Designing a nanobody against an Actinomycetota acylphosphatase

A tyrosine marks this site on an Actinomycetota acylphosphatase, lying where a short strand gives way to a proline-rich tail. The binder is a 121-residue nanobody. Every structure here is modelled, and every effect on binding is a computed judgement of that model, not a measurement.

Target: MPDVKAFRALISGRVQGVGFRQTCRHRARQLGIDGWVRNLPDGRVEIFAQGESEQLDELSSFLWSGSGFASVTGVETDSVNPDPNVGDFFIYPNPDPGGRPSD

Starting nanobody: QVQLVESGGGLVQAGGSLRLSCAASGFIRNVWRMEWYRQAPGKEREGVAWIESPGHGTRYADSVKGRFTISRDNAKNTVYLQMNSLKPEDTAVYYCNVQVVEEGGDVESYWGQGTQVTVSA

Computed backbone of the complex, before any changes:
């Protein structure tokens, strides 16, 4: 049985409007990680990633380093169950501000 | 090609319950949002309930809060609408809508053909 793990992370800093989501997607695809990334109304970026532990560790380290115009000041990570609905890595639509459940 | 089939509609007396289902054909991934709409004769189609895949957030129209519950199964190919304490004003054709994230970040929307719900006094 493949040992697929997953995490969800909330990324703080200058991370919206600076190409950060696109950079995350590119890196995740290079690593063969399935998941998604999106902007939150509070200014953070939310990422869900699933795959093998070594590749997830690489992605997690990448989130801290930021890139280009992005400046990461915090990464809050939680282990979660893998999601069979999620394939490849996409930028998801941002949540509806009035409809988003609590983080 | 994604096709959606609603089921579970029918005739029920006021105060009764129905459970609607919406099943997607084939294998579908990256469904980020599923919604139920309804349209009564001579009226505009209105949103009833919706559920997001990330975070599993739910929202309801004020007219159905506390009576209707939207849910999805683990396979995420099927969405349900549990309708309790039905009123004659809930009579309508109910439609499901599924929104899928595609390559390039676009969202595509798919609609079912609808299922009739009729609530008699």
């Amino acid at each position: 049985m493949p040992d697929v793990k997953a995490f969800r992370a909330l990324i703080s800093g200058r991370v919206q409007g600076v190409g950060f989501r696109q950079t995350c997607r590119h890196r995740a695809r290079q690593l063969g990680i399935d998941g998604w990334v999106r902007n939150l109304p509070d200014g953070r970026v939310e990422i869900f990633a699933q795959g093998e532990s070594e590749q997830l560790d690489e992605l997690s380290s990448f989130l801290w380093s930021g890139s280009g115009f992005a400046s990461v000041t915090g990464v809050e990570t939680d282990s979660v169950n893998p999601d069979p609905n999620v394939g490849d890595f996409f930028i998801y639509p941002n949540p509806d501000p009035g409809g988003r459940p609590s983080d | 090609q994604v096709q959606l089939v609603e089921s579970g509609g029918g005739l029920v007396q006021a105060g009764g319950s129905l459970r609607l289902s919406c099943a997607a054909s084939g294998f579908i991934r990256n469904v980020w949002r599923m919604e139920w709409y309804r349209q009564a004769p001579g009226k505009e189609r209105e949103g009833v309930a919706w559920i997001e895949s990330p975070g599993h957030g739910t929202r309801y129209a004020d007219s159905v809060k506390g009576r209707f519950t939207i849910s999805r199964d683990n396979a995420k190919n099927t969405v349900y609408l549990q309708m309790n304490s039905l009123k004659p004003e809930d009579t309508a054709v109910y439609y499901c809508n599924v929104q899928v994230v595609e390559e390039g970040g676009d969202v595509e929307s798919y609609w079912g053909q609808g299922t009739q719900v009729t609530v008699s006094a």

Numbering is sequential along each chain, with no antibody scheme applied. All substitutions are in the binder, and each variant is built on and compared with the incumbent, the best design so far.

1. What does I28N/P54W, in CDR1 and CDR2, do to the starting design? Result: It is predicted to be severely damaging. Binder I28 has no stable contact, while P54 rests against target W36, R38 and Y92. The variant has no reliable pose. Tryptophan may be too bulky for that spot, though the asparagine could contribute.

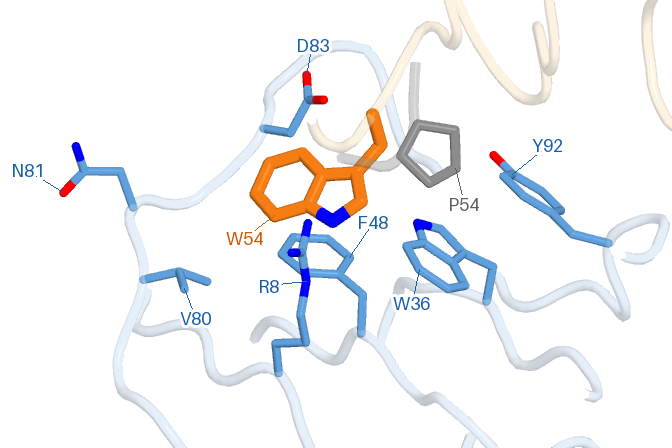
P54W near target R8, W36 and Y92, with the old side chain gray, the new one orange and target residues blue. In every panel, a dashed line is a polar contact in that particular model; the text follows the consensus of the predictions, so the two can differ.

2. How does R29Y/E102S, in CDR1 and CDR3, fare? Result: The modelled interface deteriorates sharply. Binder R29 lies against target N85, and E102 only grazes target F90. A rigid ring may fit the target loop less well than a flexible arginine, but no dependable pose emerges to show this.

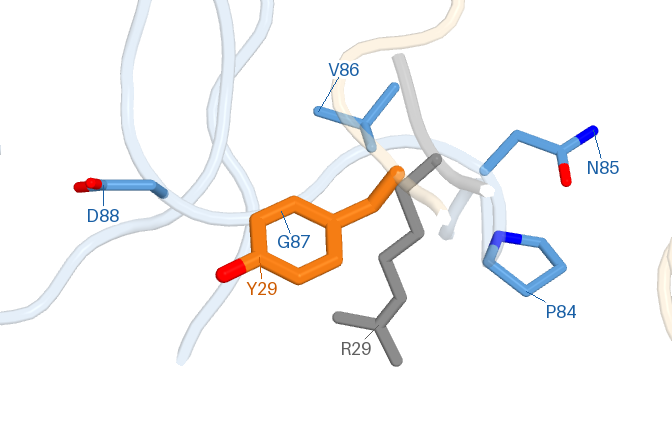
R29Y beside the target loop from P84 to D88.

3. What follows from E102T/G105N, both in CDR3? Result: The pair is predicted to be advantageous and becomes the incumbent. Binder position 102 still just brushes target F90, but N105 packs against target I91, which glycine hardly reached. Binder R29 also gains contact with target G87, and binder R72 hydrogen-bonds to target N85. Filling the space beside I91 plausibly helps, although neither substitution is tested alone.

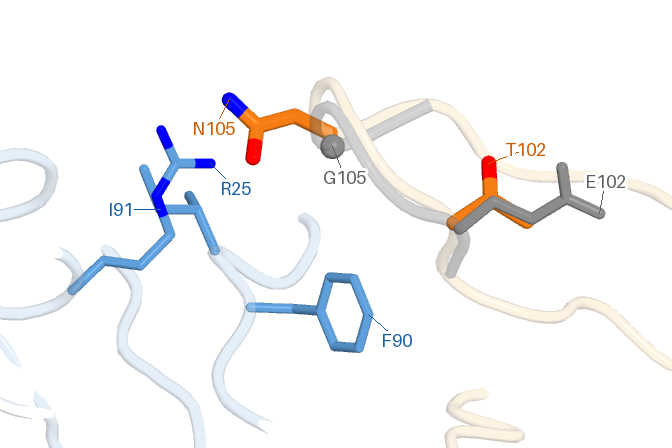
G105N and E102T with target R25, F90 and I91.

4. What is the effect of N30D/E52Y, in CDR1 and CDR2? Result: The variant is predicted to bind much more weakly. Binder N30 hydrogen-bonds to target N85, the G87 backbone and Y92, and packs against F90. Binder E52 lightly touches target R38, P95 and D96. No convincing pose remains. Aspartate lacks asparagine's side-chain hydrogen-bond donor, a possible cause alongside the bulk added at 52.

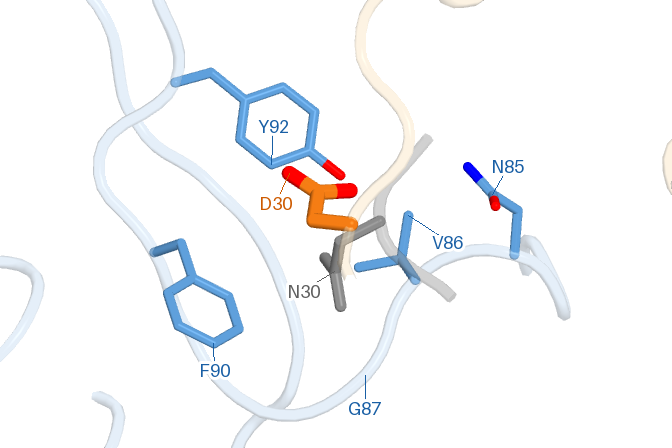
N30D, overlaid on the incumbent's pose, with target N85, G87, F90 and Y92.

5. How does N30Y/V101I, in CDR1 and CDR3, compare? Result: It is predicted to be strongly deleterious. Binder V101 sits against target F90, Y92 and P93, sharing the aromatic pair with N30. Both side chains grow, and the variant cannot be placed with confidence, which suggests crowding.

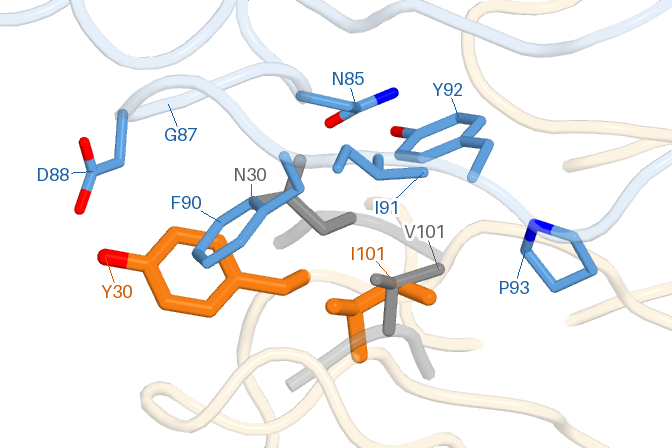
N30Y and V101I with target N85, F90, Y92 and P93.

6. What happens with S53N/G55Q in CDR2? Result: Binding is predicted to weaken. Binder position 53 skims target D83 and N85 before and after. Q55 extends glycine's faint contact with target R8 to W36, R38 and E46, all equally faint. Binder W50 gains packing against target R100, but binder R72 loses its bond to N85. These small shifts offer no clear explanation.

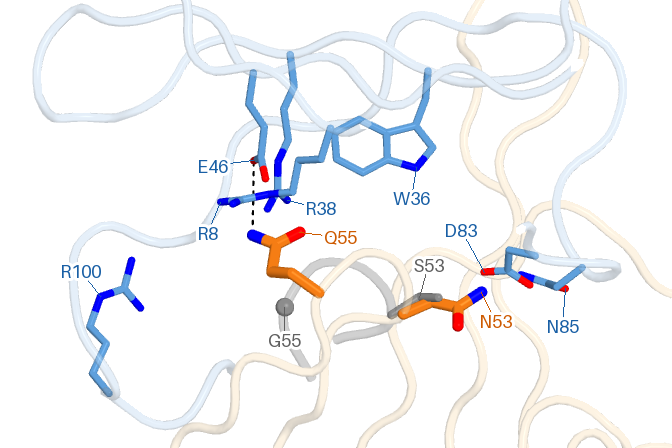
G55Q and S53N with target R8, W36, R38, D83 and N85.

7. What does W50K/N105D, in CDR2 and CDR3, bring? Result: The modelled interface improves, and this variant becomes the incumbent. Binder W50 only brushed target G99, whereas K50 forms a salt bridge with target D96, hydrogen-bonds to the R100 backbone and packs against P101. Binder D105 keeps the packing on target I91, adding a bond to its backbone and a salt bridge with target R25. Each new charge meets an opposite one, which probably outweighs the lost links from binder R72 to target N85 and binder E103 to target R29.

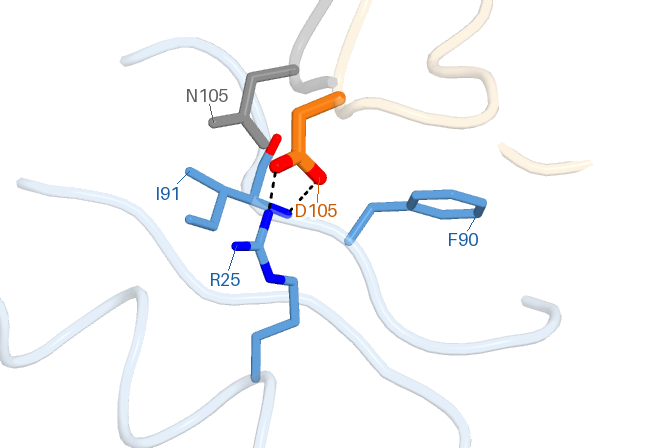
N105D with target R25, F90 and I91.

8. How does N30Y/G55R, in CDR1 and CDR2, perform? Result: It is predicted to be highly damaging, and no trustworthy pose is found. Tyrosine is unlikely to reproduce the short-reach hydrogen bonds of binder N30 to target N85, G87 and Y92. Arginine at 55 also puts a positive charge where glycine grazed target R8, so either could be responsible.

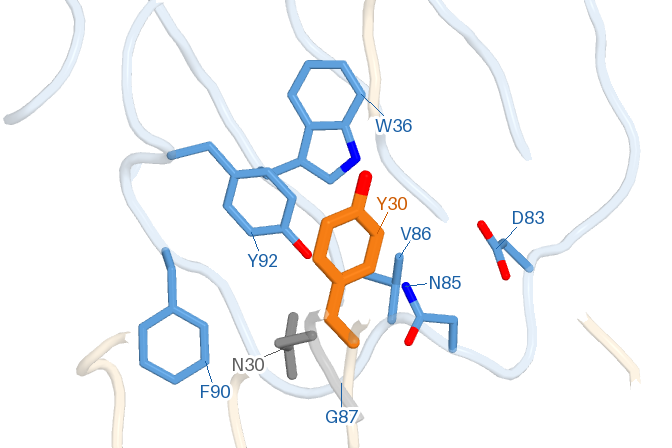
N30Y, overlaid on the incumbent's pose, with target N85, G87, F90 and Y92.

9. What comes of N30I/K50W, in CDR1 and CDR2? Result: Predicted binding is far weaker, with no settled pose. The isoleucine side chain cannot hydrogen-bond to target G87 or Y92, and tryptophan cannot form a salt bridge with target D96. Earlier designs dock with W50, so suspicion falls more on position 30.

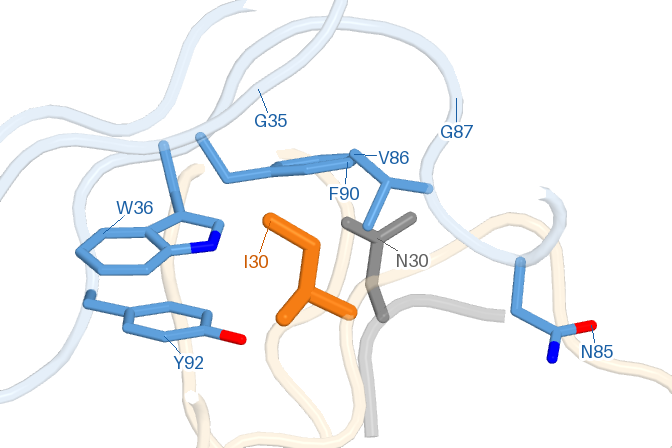
N30I with target N85, G87, F90 and Y92.

10. What does N30Q/V31F do in CDR1? Result: The modelled interface deteriorates greatly, leaving the pose uncertain. Binder V31 bonds to target N85 through its backbone, next to the N30 network. Glutamine keeps the amide but adds a carbon to its reach. That length, or the phenylalanine ring, may push CDR1 out of register.

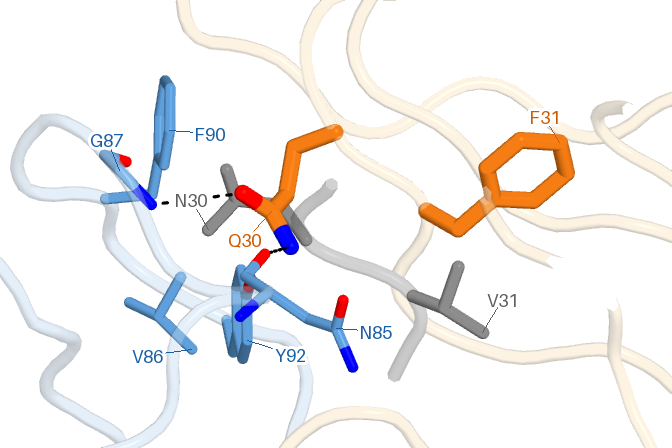
N30Q and V31F with target N85, G87, F90 and Y92.

11. How does K50F/P54L, in CDR2, turn out? Result: It is predicted to be deleterious. Binder F50 retains packing against target P101 but loses the D96 salt bridge and the R100 backbone bond. L54 covers target W36, R38 and Y92 as proline did, while its backbone bond moves from R38 to R8. The lost charge pair seems the likelier cause, despite relief of like-charge contacts at binder E52 and E103.

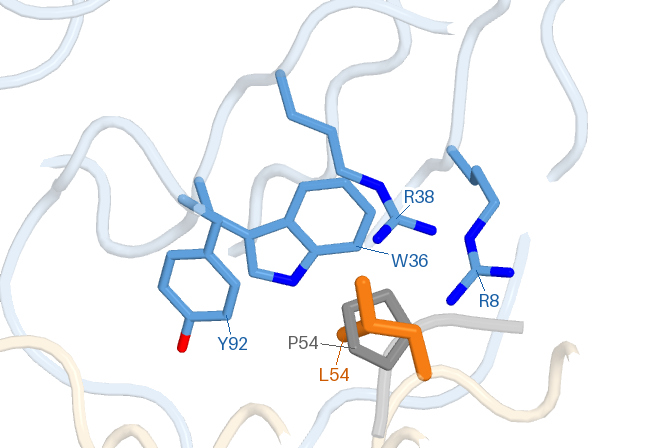
P54L with target R8, W36, R38 and Y92.

12. What is the outcome of N30D/G47S/D105E, spanning CDR1, framework and CDR3? Result: The variant is predicted to bind far more weakly. Binder D30 keeps its contacts with target F90 and Y92 and its backbone pairing with N85, but loses another bond to N85 and the bond to the G87 backbone. E105 preserves the links to target R25 and I91, and position 47 stays out of contact. Packing of binder K50 on target P101 and binder P54 on target R38 also disappears. The missing amide at 30 is the most plausible cause, though it is not isolated.

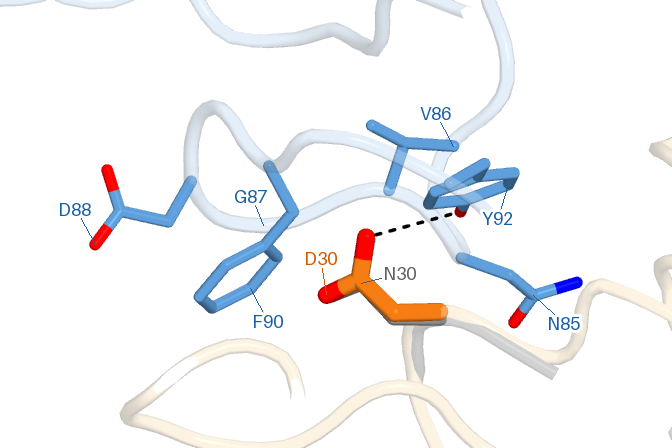
N30D with target N85, G87, D88, F90 and Y92.

13. What about G55Q/E103T, in CDR2 and CDR3? Result: The pair is predicted to be damaging. Binder T103 removes a negative charge near target D88 and only grazes F90. Q55 loses glycine's slight contact with target R8, and binder K50 leaves target P101. Removing a repulsion would ordinarily help, so the contacts explain this poorly.

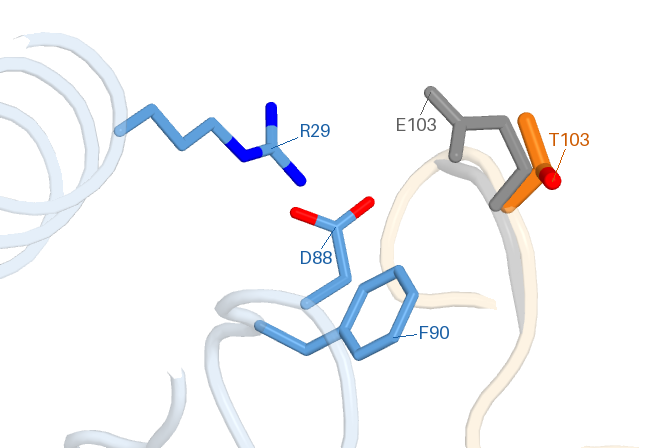
E103T with target R29, D88 and F90.

14. How does G47H/E52D/P54V, in the framework and CDR2, fare? Result: It is predicted to bind more tightly and becomes the incumbent. Binder D52 keeps the salt bridge with target R38, while shedding glutamate's packing on P95 and its closeness to the like-charged D96. V54 covers target W36 and Y92, giving up R38 and bonding to R8 through its backbone, whose NH proline lacks. Position 47 has no stable contact either way, and binder K50 loses its packing on target P101. Reduced repulsion and a compact hydrophobic fit may both help, but their shares are unknown.

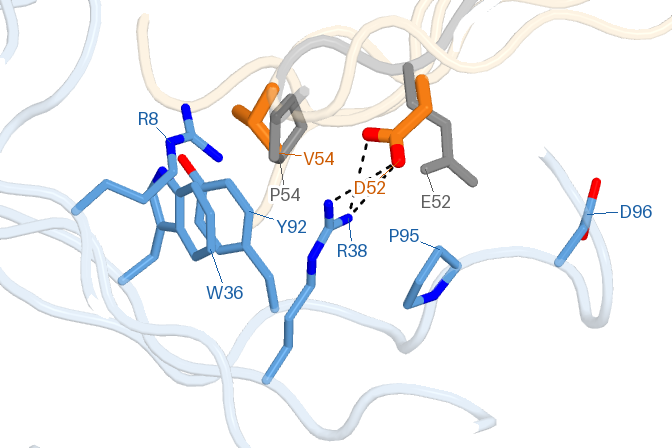
P54V and E52D with target R8, W36, R38, Y92 and D96.

15. What follows from V54P/V100L/T102E, in CDR2 and CDR3? Result: The combination is predicted to be severely deleterious. Binder P54 loses target R8, W36 and Y92, merely brushing D83, and the salt bridge from binder D52 to target R38 breaks. Position 100 remains out of contact, and 102 still grazes target F90. Proline packed well in earlier designs, so the apparent displacement of CDR2 probably depends on the accompanying residues.

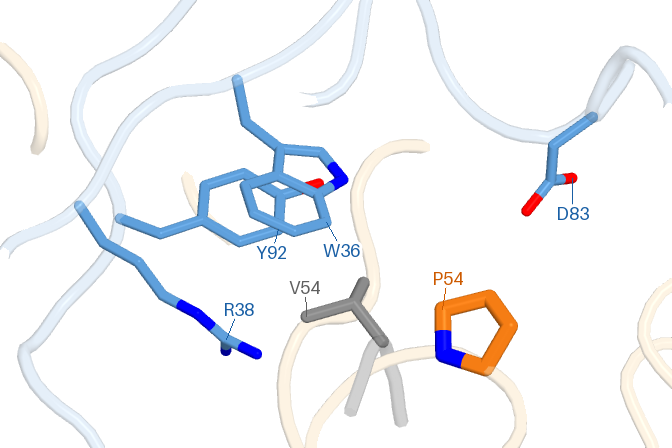
V54P with target W36, R38, D83 and Y92.

16. What is the effect of K50L/D105S, in CDR2 and CDR3? Result: The modelled interface deteriorates. Binder L50 has no lasting contact, forfeiting the salt bridge with target D96. S105 keeps the packing and backbone bond with target I91 but loses the salt bridge with R25. Binder V107 also leaves target P93. A regained bridge from binder E103 to target R29 apparently cannot compensate.

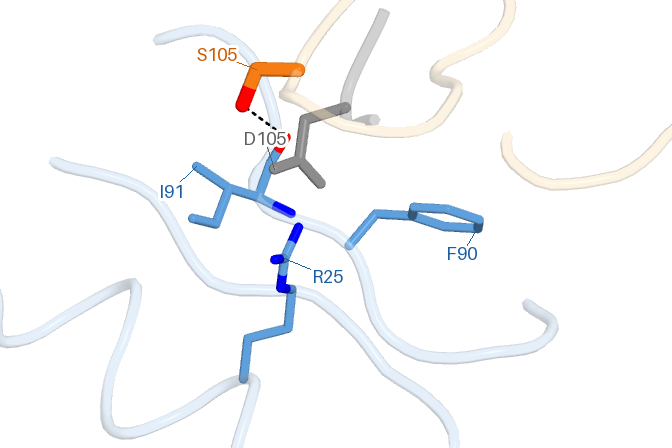
D105S with target R25, F90 and I91.

The best design is variant 14, which carries G47H/W50K/E52D/P54V/E102T/G105D relative to the start. It has a confidently modelled interface and is predicted to bind much more tightly than the starting nanobody.

Final nanobody: QVQLVESGGGLVQAGGSLRLSCAASGFIRNVWRMEWYRQAPGKEREHVAKIDSVGHGTRYADSVKGRFTISRDNAKNTVYLQMNSLKPEDTAVYYCNVQVVTEGDDVESYWGQGTQVTVSA

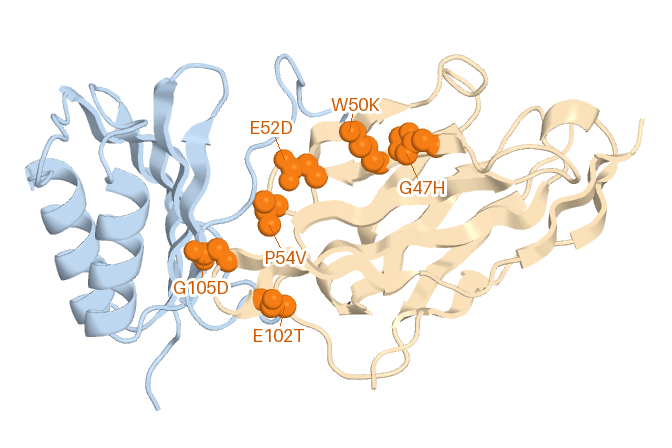
The final complex, with the target pale blue, the binder pale orange and side chains that differ from the start as orange spheres.

The predictions favor a binder that holds the target's N85–G87 loop and the F90/Y92 surface with asparagine at 30, supported by W32, V101 and V107 over the stretch from F90 to P93. Around this core they favor complementary charges: lysine at 50 for target D96, a short acid at 52 for target R38, and aspartate at 105 for target R25 and the I91 backbone. A compact hydrophobic residue at 54, valine in the best design, suits target W36 and Y92.

They disfavor replacing N30, exchanging K50 for a hydrophobic residue, putting tryptophan at 54 or enlarging G55. Every variant changes several residues, so these preferences are inferred from combinations, and the case for keeping N30 is the most often repeated.